Researcher: The target is a nucleoid-associated protein from a Thermotogota bacterium: MAKKIKGFGGKSWGGGSGKGSSQINLQMAKVQQMLLEFEEKRQALEESFAERTVEVSVGGGVLKLTATLTYELKDIEVMDEDLAEDWETFKDLLIAGVNQVMQEVTRSREEAYEQLQSEISPNLPGIM

The starting design is a 63-residue minibinder: QGRPFKSEEERKASKEAFEELHSKLIEAGQTELAEKVKERFEKYDDPLYYFLFKKLLKVIQSN

The predicted pose of the binder on its target:
């Protein structure tokens, strides 16, 4: 009775076989959906970097540099025109400013990825 | 490119999570999805996929 009639009795047929296959298919569809959603979030984040900027000042405010989060210098503002008469000081400040703004770009990008990571694993962000 | 791995232990854990997820997808007959996971793991050398793979494994392992 329990052996073959279950397989032939109809309820074992529909219940056992259909439930197992449907549950596996739903899990794999969920996995695929989650992969796609993550990739969309990552792509949107990385595309946003070209529109986001950071700014640094050097020389007590005589130079201000702005760069995108894609490592592109966007603006250099000279606040003291007397700097143009001291070429060596100007070059030194410019080098320092570029190095600083690019480090700030790196720091800001890493912070953005850490935020995305915390959205994946909400239970782990508090482990700081 | 995401953030760098904080340690070689994190990198190893990421590889182990990928291998387990890939194996389970193959066992489930999800060959196309397994290939996508492999392509992403090979393309990106960063921990974002490690955390994603751990989360996907929990979905597969939950009843």
């Amino acid at each position: 009775m329990a052996k073959k009639i279950k397989g032939f009795g109809g309820k074992s047929w529909g219940g056992g076989s259909g439930k197992g296959s449907s549950q596996i298919n739903l899990q794999m569809a969920k996995v695929q959906q989650m992969l796609l959603e993550f990739e969309e979030k990552r792509q949107a984040l990385e595309e946003s970097f070209a529109e986001r900027t950071v700014e640094v000042s050097v020389g007590g405010g005589v130079l201000k540099l702005t760069a995108t989060l894609t490592y592109e210098l966007k603006d250099i503002e000279v606040m003291d025109e007397d700097l143009a008469e001291d070429w060596e000081t100007f070059k030194d400040l410019l080098i320092a400013g570029v190095n600083q703004v690019m480090q700030e770009v790196t720091r800001s990008r890493e912070e953005a990825y850490e935020q995305l990571q915390s959205e994946i694993s909400p239970n782990l962000p508090g482990i700081m | 490119q995401g953030r760098p791995f904080k340690s070689e232990e994190e990198r190893k854990a990421s590889k182990e999570a990928f291998e387990e997820l890939h194996s389970k997808l193959i066992e489930a007959g999800q060959t196309e999805l397994a290939e996508k996971v492999k392509e992403r793991f090979e393309k990106y050398d960063d921990p974002l996929y490690y955390f994603l793979f751990k989360k996907l494994l929990k979905v597969i392992q939950s009843n």

Where does it sit?

Modeller: Across two helical stretches of the target, Q23 to R42 and Y113 to I120. The binder's third helix covers the target's V31, M34, F38 and I120, with salt bridges nearby to the target's E39, R42 and E114. Every structure and outcome here is computed, not measured.

Researcher: The starting design is our baseline. Binder Q30 rests on target M28, L52 on target F38, and I60 on target M28 and V31. Does Q30V+L52Y+I60W improve binding?

Modeller: No, a predicted regression. Y52 adds a hydrogen bond to the target's F38 backbone and W60 spreads onto target Q27, but binder A28 and V59 each lose a contact. The larger rings may disturb neighbouring packing.

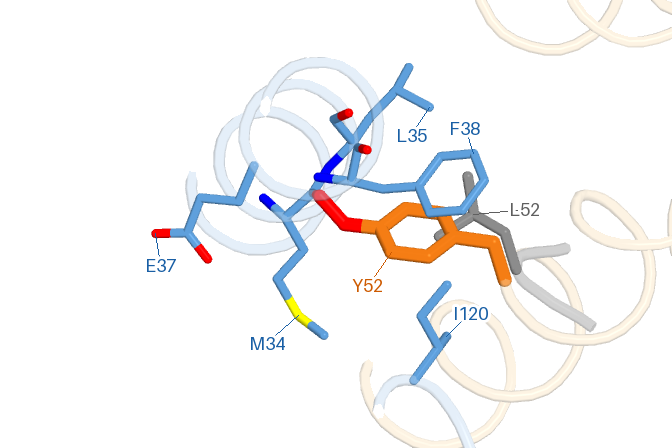
L52Y near target M34, L35, F38 and I120, with the old side chain gray, the new one orange and target residues blue. Only one of the repeated predictions is pictured each time, with dashes for its possible hydrogen bonds; the text follows the consensus of the predictions, so the two can differ.

Researcher: In helix 2, L33 touches target V31 and Q32, and Y44 target R42; S62's backbone hydrogen-bonds to target Q27. Sort L33I+Y44W+S62Q: stronger, weaker or unchanged?

Modeller: Weaker, by prediction. W44 keeps target R42, but I33 loses target V31 and Q62 trades the Q27 bond for one to target I127. Branching near the backbone may shorten isoleucine's reach.

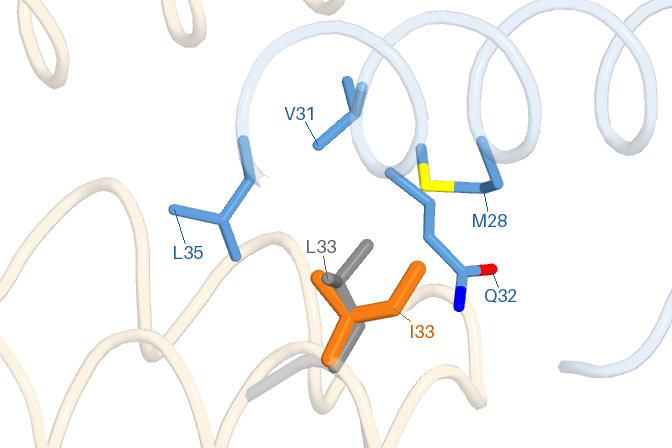
L33I near target V31 and Q32, with the old binder laid onto the new pose.

Researcher: Q1's backbone bonds to target Y113, F51 lies on target Q117 and L124, and V59 meets target Q27, K30, V31 and M34. Does Q1A+F51Y+V59L weaken binding?

Modeller: Yes, it is predicted weaker. A1 only grazes the target, Y51 exchanges target L124 for S121, and L59 loses target M34 and the backbone bond to Q27. Leucine may fit that spot less snugly than valine.

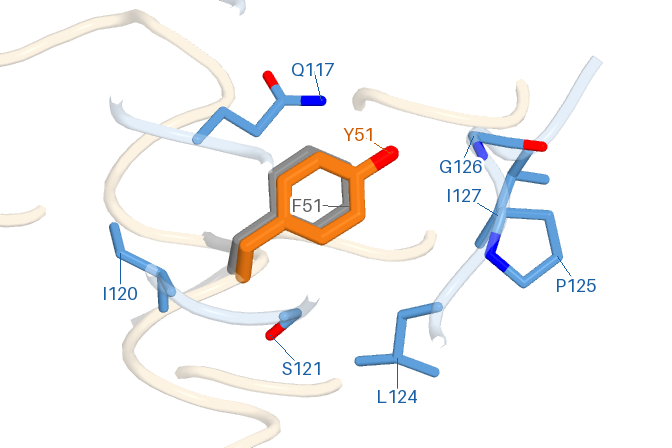
F51Y near target Q117, S121 and L124.

Researcher: K36 skims target L35, D46 pairs with target R42, and L56 covers target V31 and M34. Is K36L+D46E+L56A an improvement?

Modeller: No, a computed regression. E46 preserves the salt bridge, L36 finds no lasting contact, and A56 loses target M34. Alanine probably leaves that hydrophobic patch underfilled, although binder L52 now reaches it.

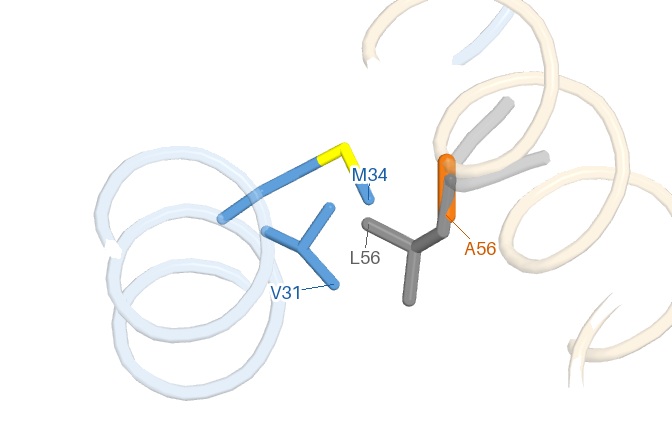
L56A beside target V31 and M34.

Researcher: K6 forms a salt bridge with target E114 and R40 with target E39, while K36 brushes target L35. Which bin for K6I+K36R+R40I?

Modeller: The predicted bin is weaker. R36 and I40 both settle on target L35, but I6 has no steady partner and both salt bridges go. The added packing apparently does not repay the lost charge pairing.

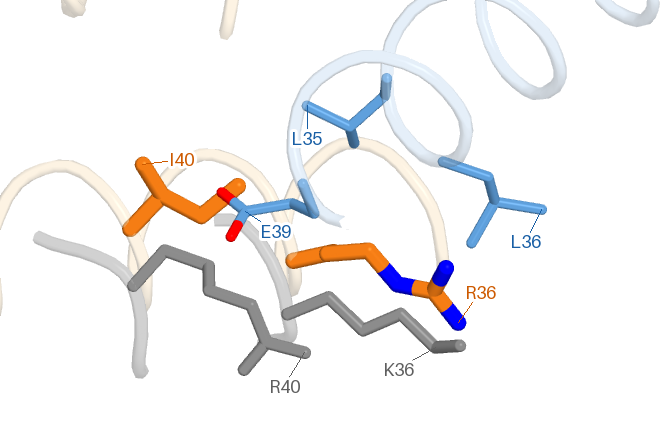
R40I and K36R near target L35 and E39.

Researcher: R3 binds target E114 and Q117, L48 nestles among target F38, Y113, L116 and Q117, and V59 touches target K30, V31 and M34. Is R3Q+L48K+V59M weaker?

Modeller: Yes, far weaker in the prediction. The binder has no reliable placement, so new contacts cannot be read. Burying lysine's charge in a largely hydrophobic pocket is a plausible cause.

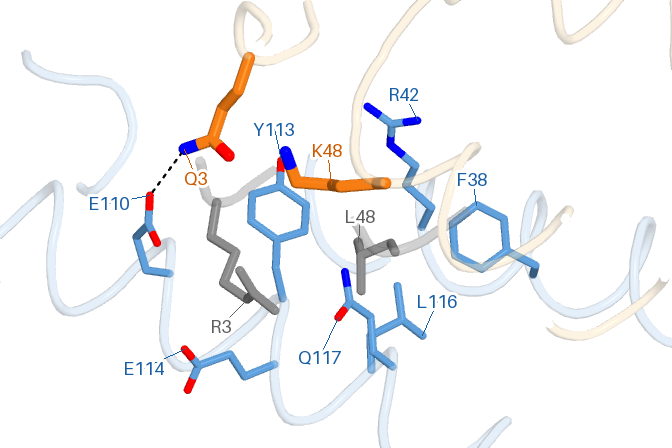
L48K and R3Q with target F38, Y113, E114 and Q117.

Researcher: Q1 has its backbone bond to target Y113, A28 touches target M28, and Y49 target F38. Does Q1F+A28Q+Y49F bind better?

Modeller: No, a large predicted regression. F1's backbone bonds to target R42 instead, Q28 hardly reaches target M28, and F49 keeps target F38. Binder R3 also stops packing against target E114. These modest shifts do not explain so large a drop.

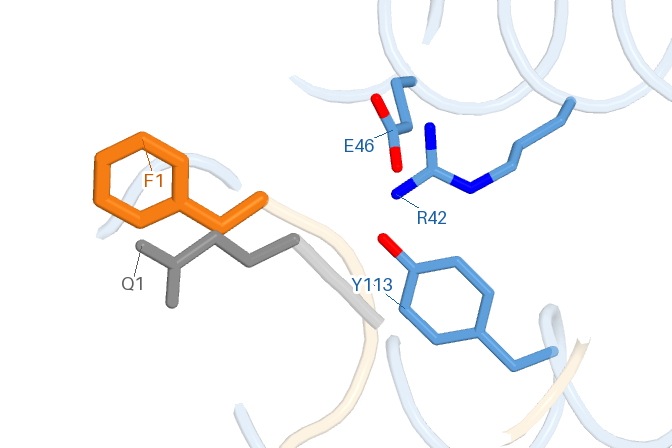
Q1F near target R42, E46 and Y113.

Researcher: K55 lies against target M34 and I120, hydrogen-bonding to the latter's backbone. A28 meets target M28, and S62 target Q27. Stronger, weaker or unchanged for A28M+K55M+S62H?

Modeller: Modelled as weaker. The new methionine at 28 keeps its contact, H62 has none that lasts, and M55 shifts toward target S121 and L124. Losing the hydrogen bonds at 55 and 62 may contribute.

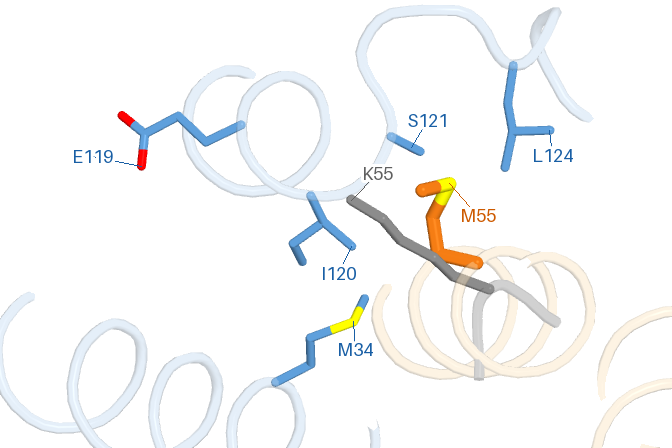
K55M near target M34, I120, S121 and L124.

Researcher: R40 pairs with target E39, Y49 leans on target F38, and K55 on target M34 and I120. Does R40Y+Y49V+K55E make a weaker binder?

Modeller: Not weaker; predicted stronger, and it becomes the baseline. Y40 spans target L35, F38 and E39, V49 only grazes target R42, and E55 keeps target I120. A broad ring at 40 may repay the lost salt bridge where isoleucine apparently could not, though no change is tested alone.

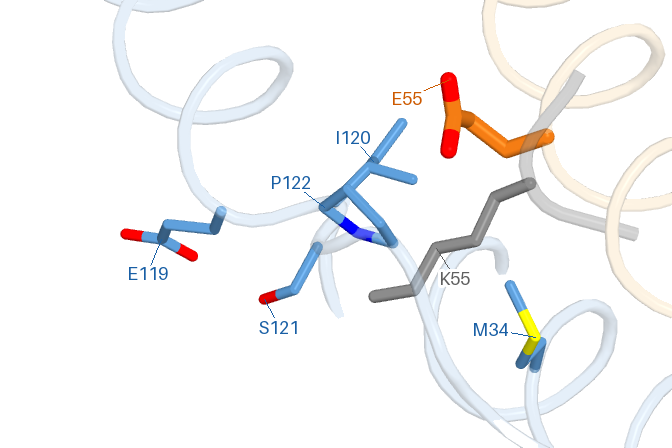
K55E near target M34, I120 and S121.

Researcher: L25 and Q30 touch target M28, and L33 now covers target V31, Q32 and L35. Is L25T+Q30R+L33V an improvement?

Modeller: No, predicted binding is about the same, so the baseline stays. T25 and R30 keep target M28. R30 adds a hydrogen bond to target Q32, perhaps offsetting V33's loss of target V31 and L35.

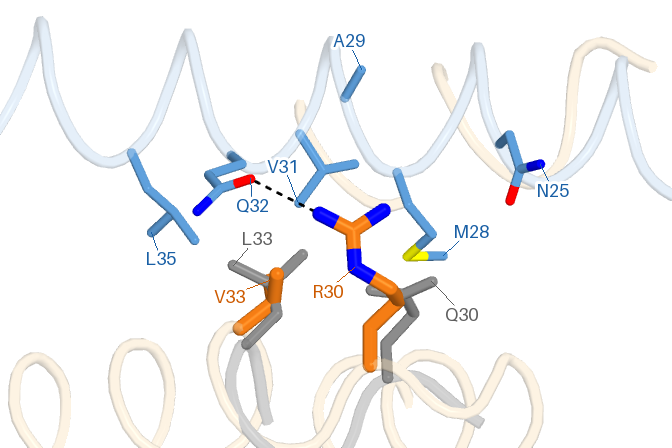
L33V and Q30R near target M28, V31, Q32 and L35.

Researcher: Y40 spans target L35, F38 and E39, Y44 rests on target R42, and L48 fills the pocket by target F38 and Y113. Where does Y40N+Y44Q+L48N fall?

Modeller: Among the weaker binders, by prediction. The three amides hydrogen-bond to target E39, R42 and the Y113 backbone, respectively, but N40 loses target L35 and F38. Such bonds must compete with water and probably cannot replace the nonpolar packing.

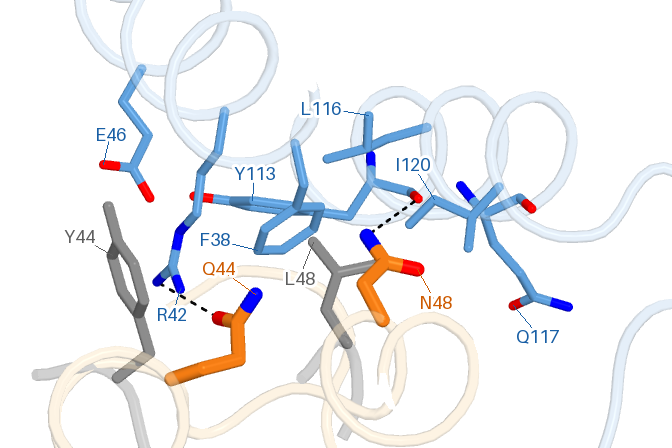
L48N and Y44Q near target F38, R42 and Y113.

Researcher: Q1's backbone now bonds to target R109, K43 skims target E39, and E55 touches target I120. Is Q1L+K43L+E55V weaker?

Modeller: Yes, it is expected to be weaker. L1 merely brushes target Y113, L43 holds nothing steadily, and V55 trades target I120 for S121. The new hydrophobic groups seem to find little to bury against.

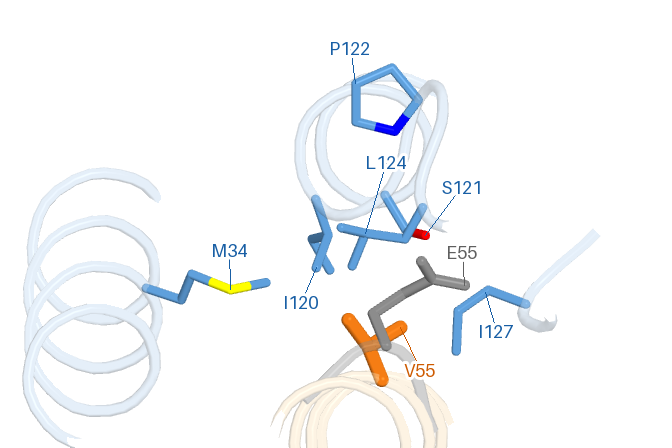
E55V near target I120 and S121.

Researcher: R3 now hardly reaches target E110. L48 contacts target F38, R42, Y113, L116 and Q117, and F51 target Q117 and I120. Does R3L+L48V+F51E improve binding?

Modeller: Yes, a predicted improvement, and the new baseline. L3 lies across target E110, Y113 and E114, V48 keeps the pocket except for R42, and E51 adds a hydrogen bond to target S121. Binder P47 gains a backbone bond to target Q117, so the compact valine may let helix 3 sit closer. The three changes share the credit.

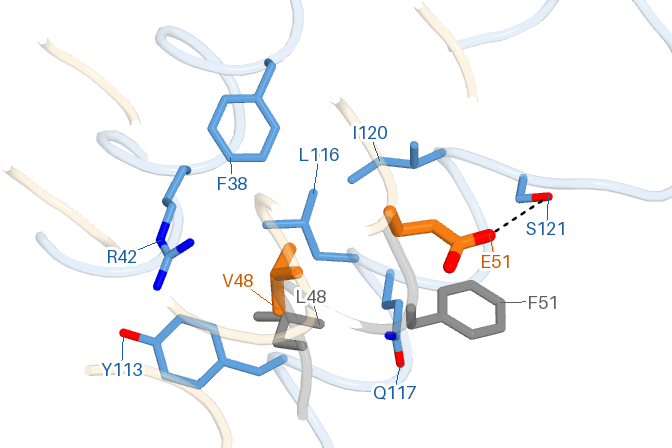
L48V and F51E near target F38, Y113, Q117 and S121.

Researcher: L3 covers target E110, Y113 and E114, V48 occupies the target's F38 pocket, and N63 grazes target Q23. Which bin for L3E+V48G+N63H?

Modeller: Much weaker, as modelled. H63 gains a backbone bond to target Q23, but E3 and G48 make only glancing contact, and P47's bond disappears. Glycine likely empties the pocket and loosens the helix, while target E114 may repel glutamate.

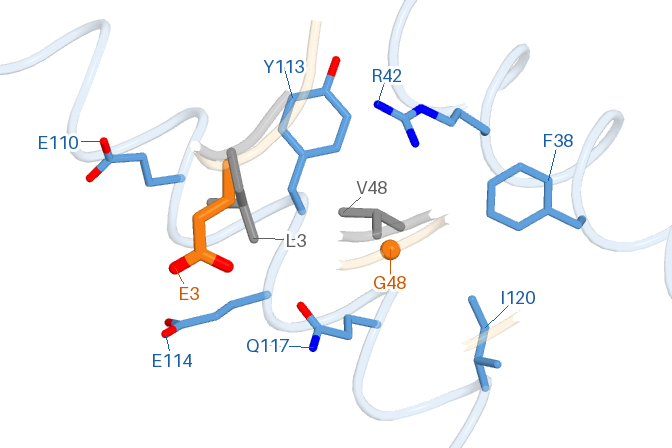
V48G and L3E near target F38, Y113, E114 and Q117.

Researcher: Y40 now also hydrogen-bonds to the target's L35 backbone, V48 sits in its pocket, and S62 skims target Q27. Does Y40H+V48M+S62Y weaken binding?

Modeller: Yes, greatly, in the prediction. H40 keeps the packing but not the bond, and Y62 finds no stable partner. M48 reaches target R42, yet P47's bond goes and binder V37 and Y44 lose contacts. The longer side chain may prop the helices apart.

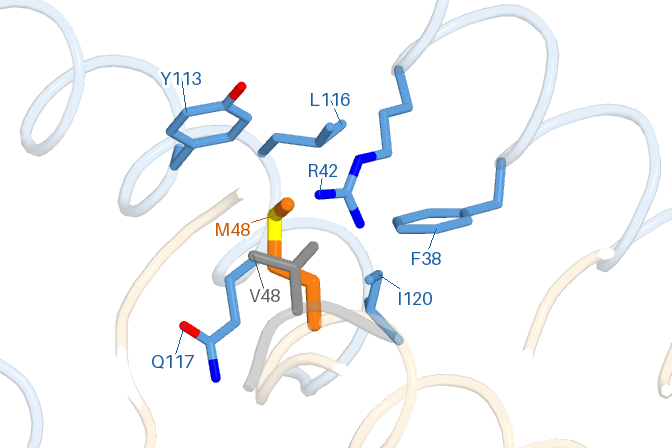
V48M among target F38, R42, Y113, L116 and Q117.

Researcher: K36 now rests on target L35 and E55 on target I120 and S121. I60 touches target V31 and bonds through its backbone to target Q27. Is K36F+E55M+I60L an improvement?

Modeller: No, a predicted regression. F36 keeps target L35, M55 trades target S121 for M34 and P122, and L60 gains target M28 but loses the Q27 bond. Y40's hydrogen bond also goes, so the extra hydrophobic contact may come at the expense of fit.

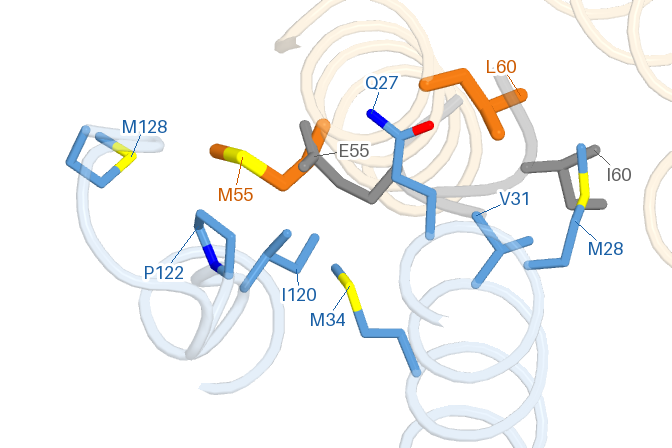
E55M and I60L near target Q27, M28, V31, M34 and I120.

Researcher: Which design comes out best overall?

Modeller: The one carrying R40Y+Y49V+K55E and R3L+L48V+F51E, predicted to bind far better than the start, with a confidently modelled interface: QGLPFKSEEERKASKEAFEELHSKLIEAGQTELAEKVKEYFEKYDDPVVYELFKELLKVIQSN

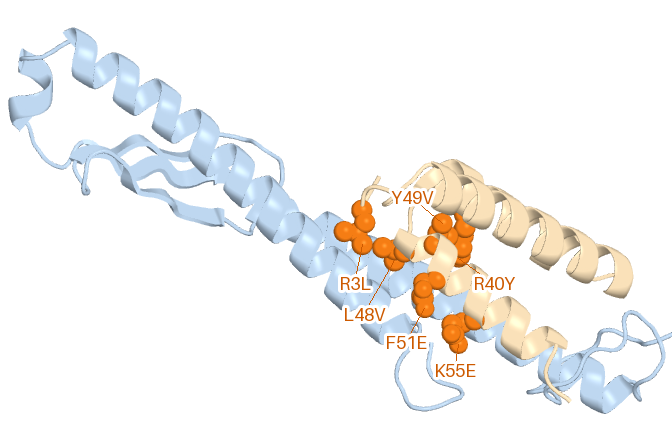
The final complex, target pale blue and binder pale orange, with side chains that differ from the start as orange spheres.

Researcher: What does this target want from a binder?

Modeller: The predictions favor a close-fitting hydrophobic core, though the changes come in groups and each preference is an inference. Binder position 48 suits a compact valine against target F38, Y113 and L116. Position 40 suits tyrosine, which covers target L35 and F38 and offers a hydrogen bond. Binder L52, L56, V59 and I60 continue the aliphatic strip over target F38, M34 and V31, while L3 covers target Y113.

At the rim they favor polar partners: binder D46 with target R42, glutamates at 51 and 55 beside target S121, and backbone bonds to target Q27 and Q117. They disfavor charged, polar, long or absent side chains at 48, alanine at 56, hydrophobic replacements at 55, and added bulk at 59, 60 or 62.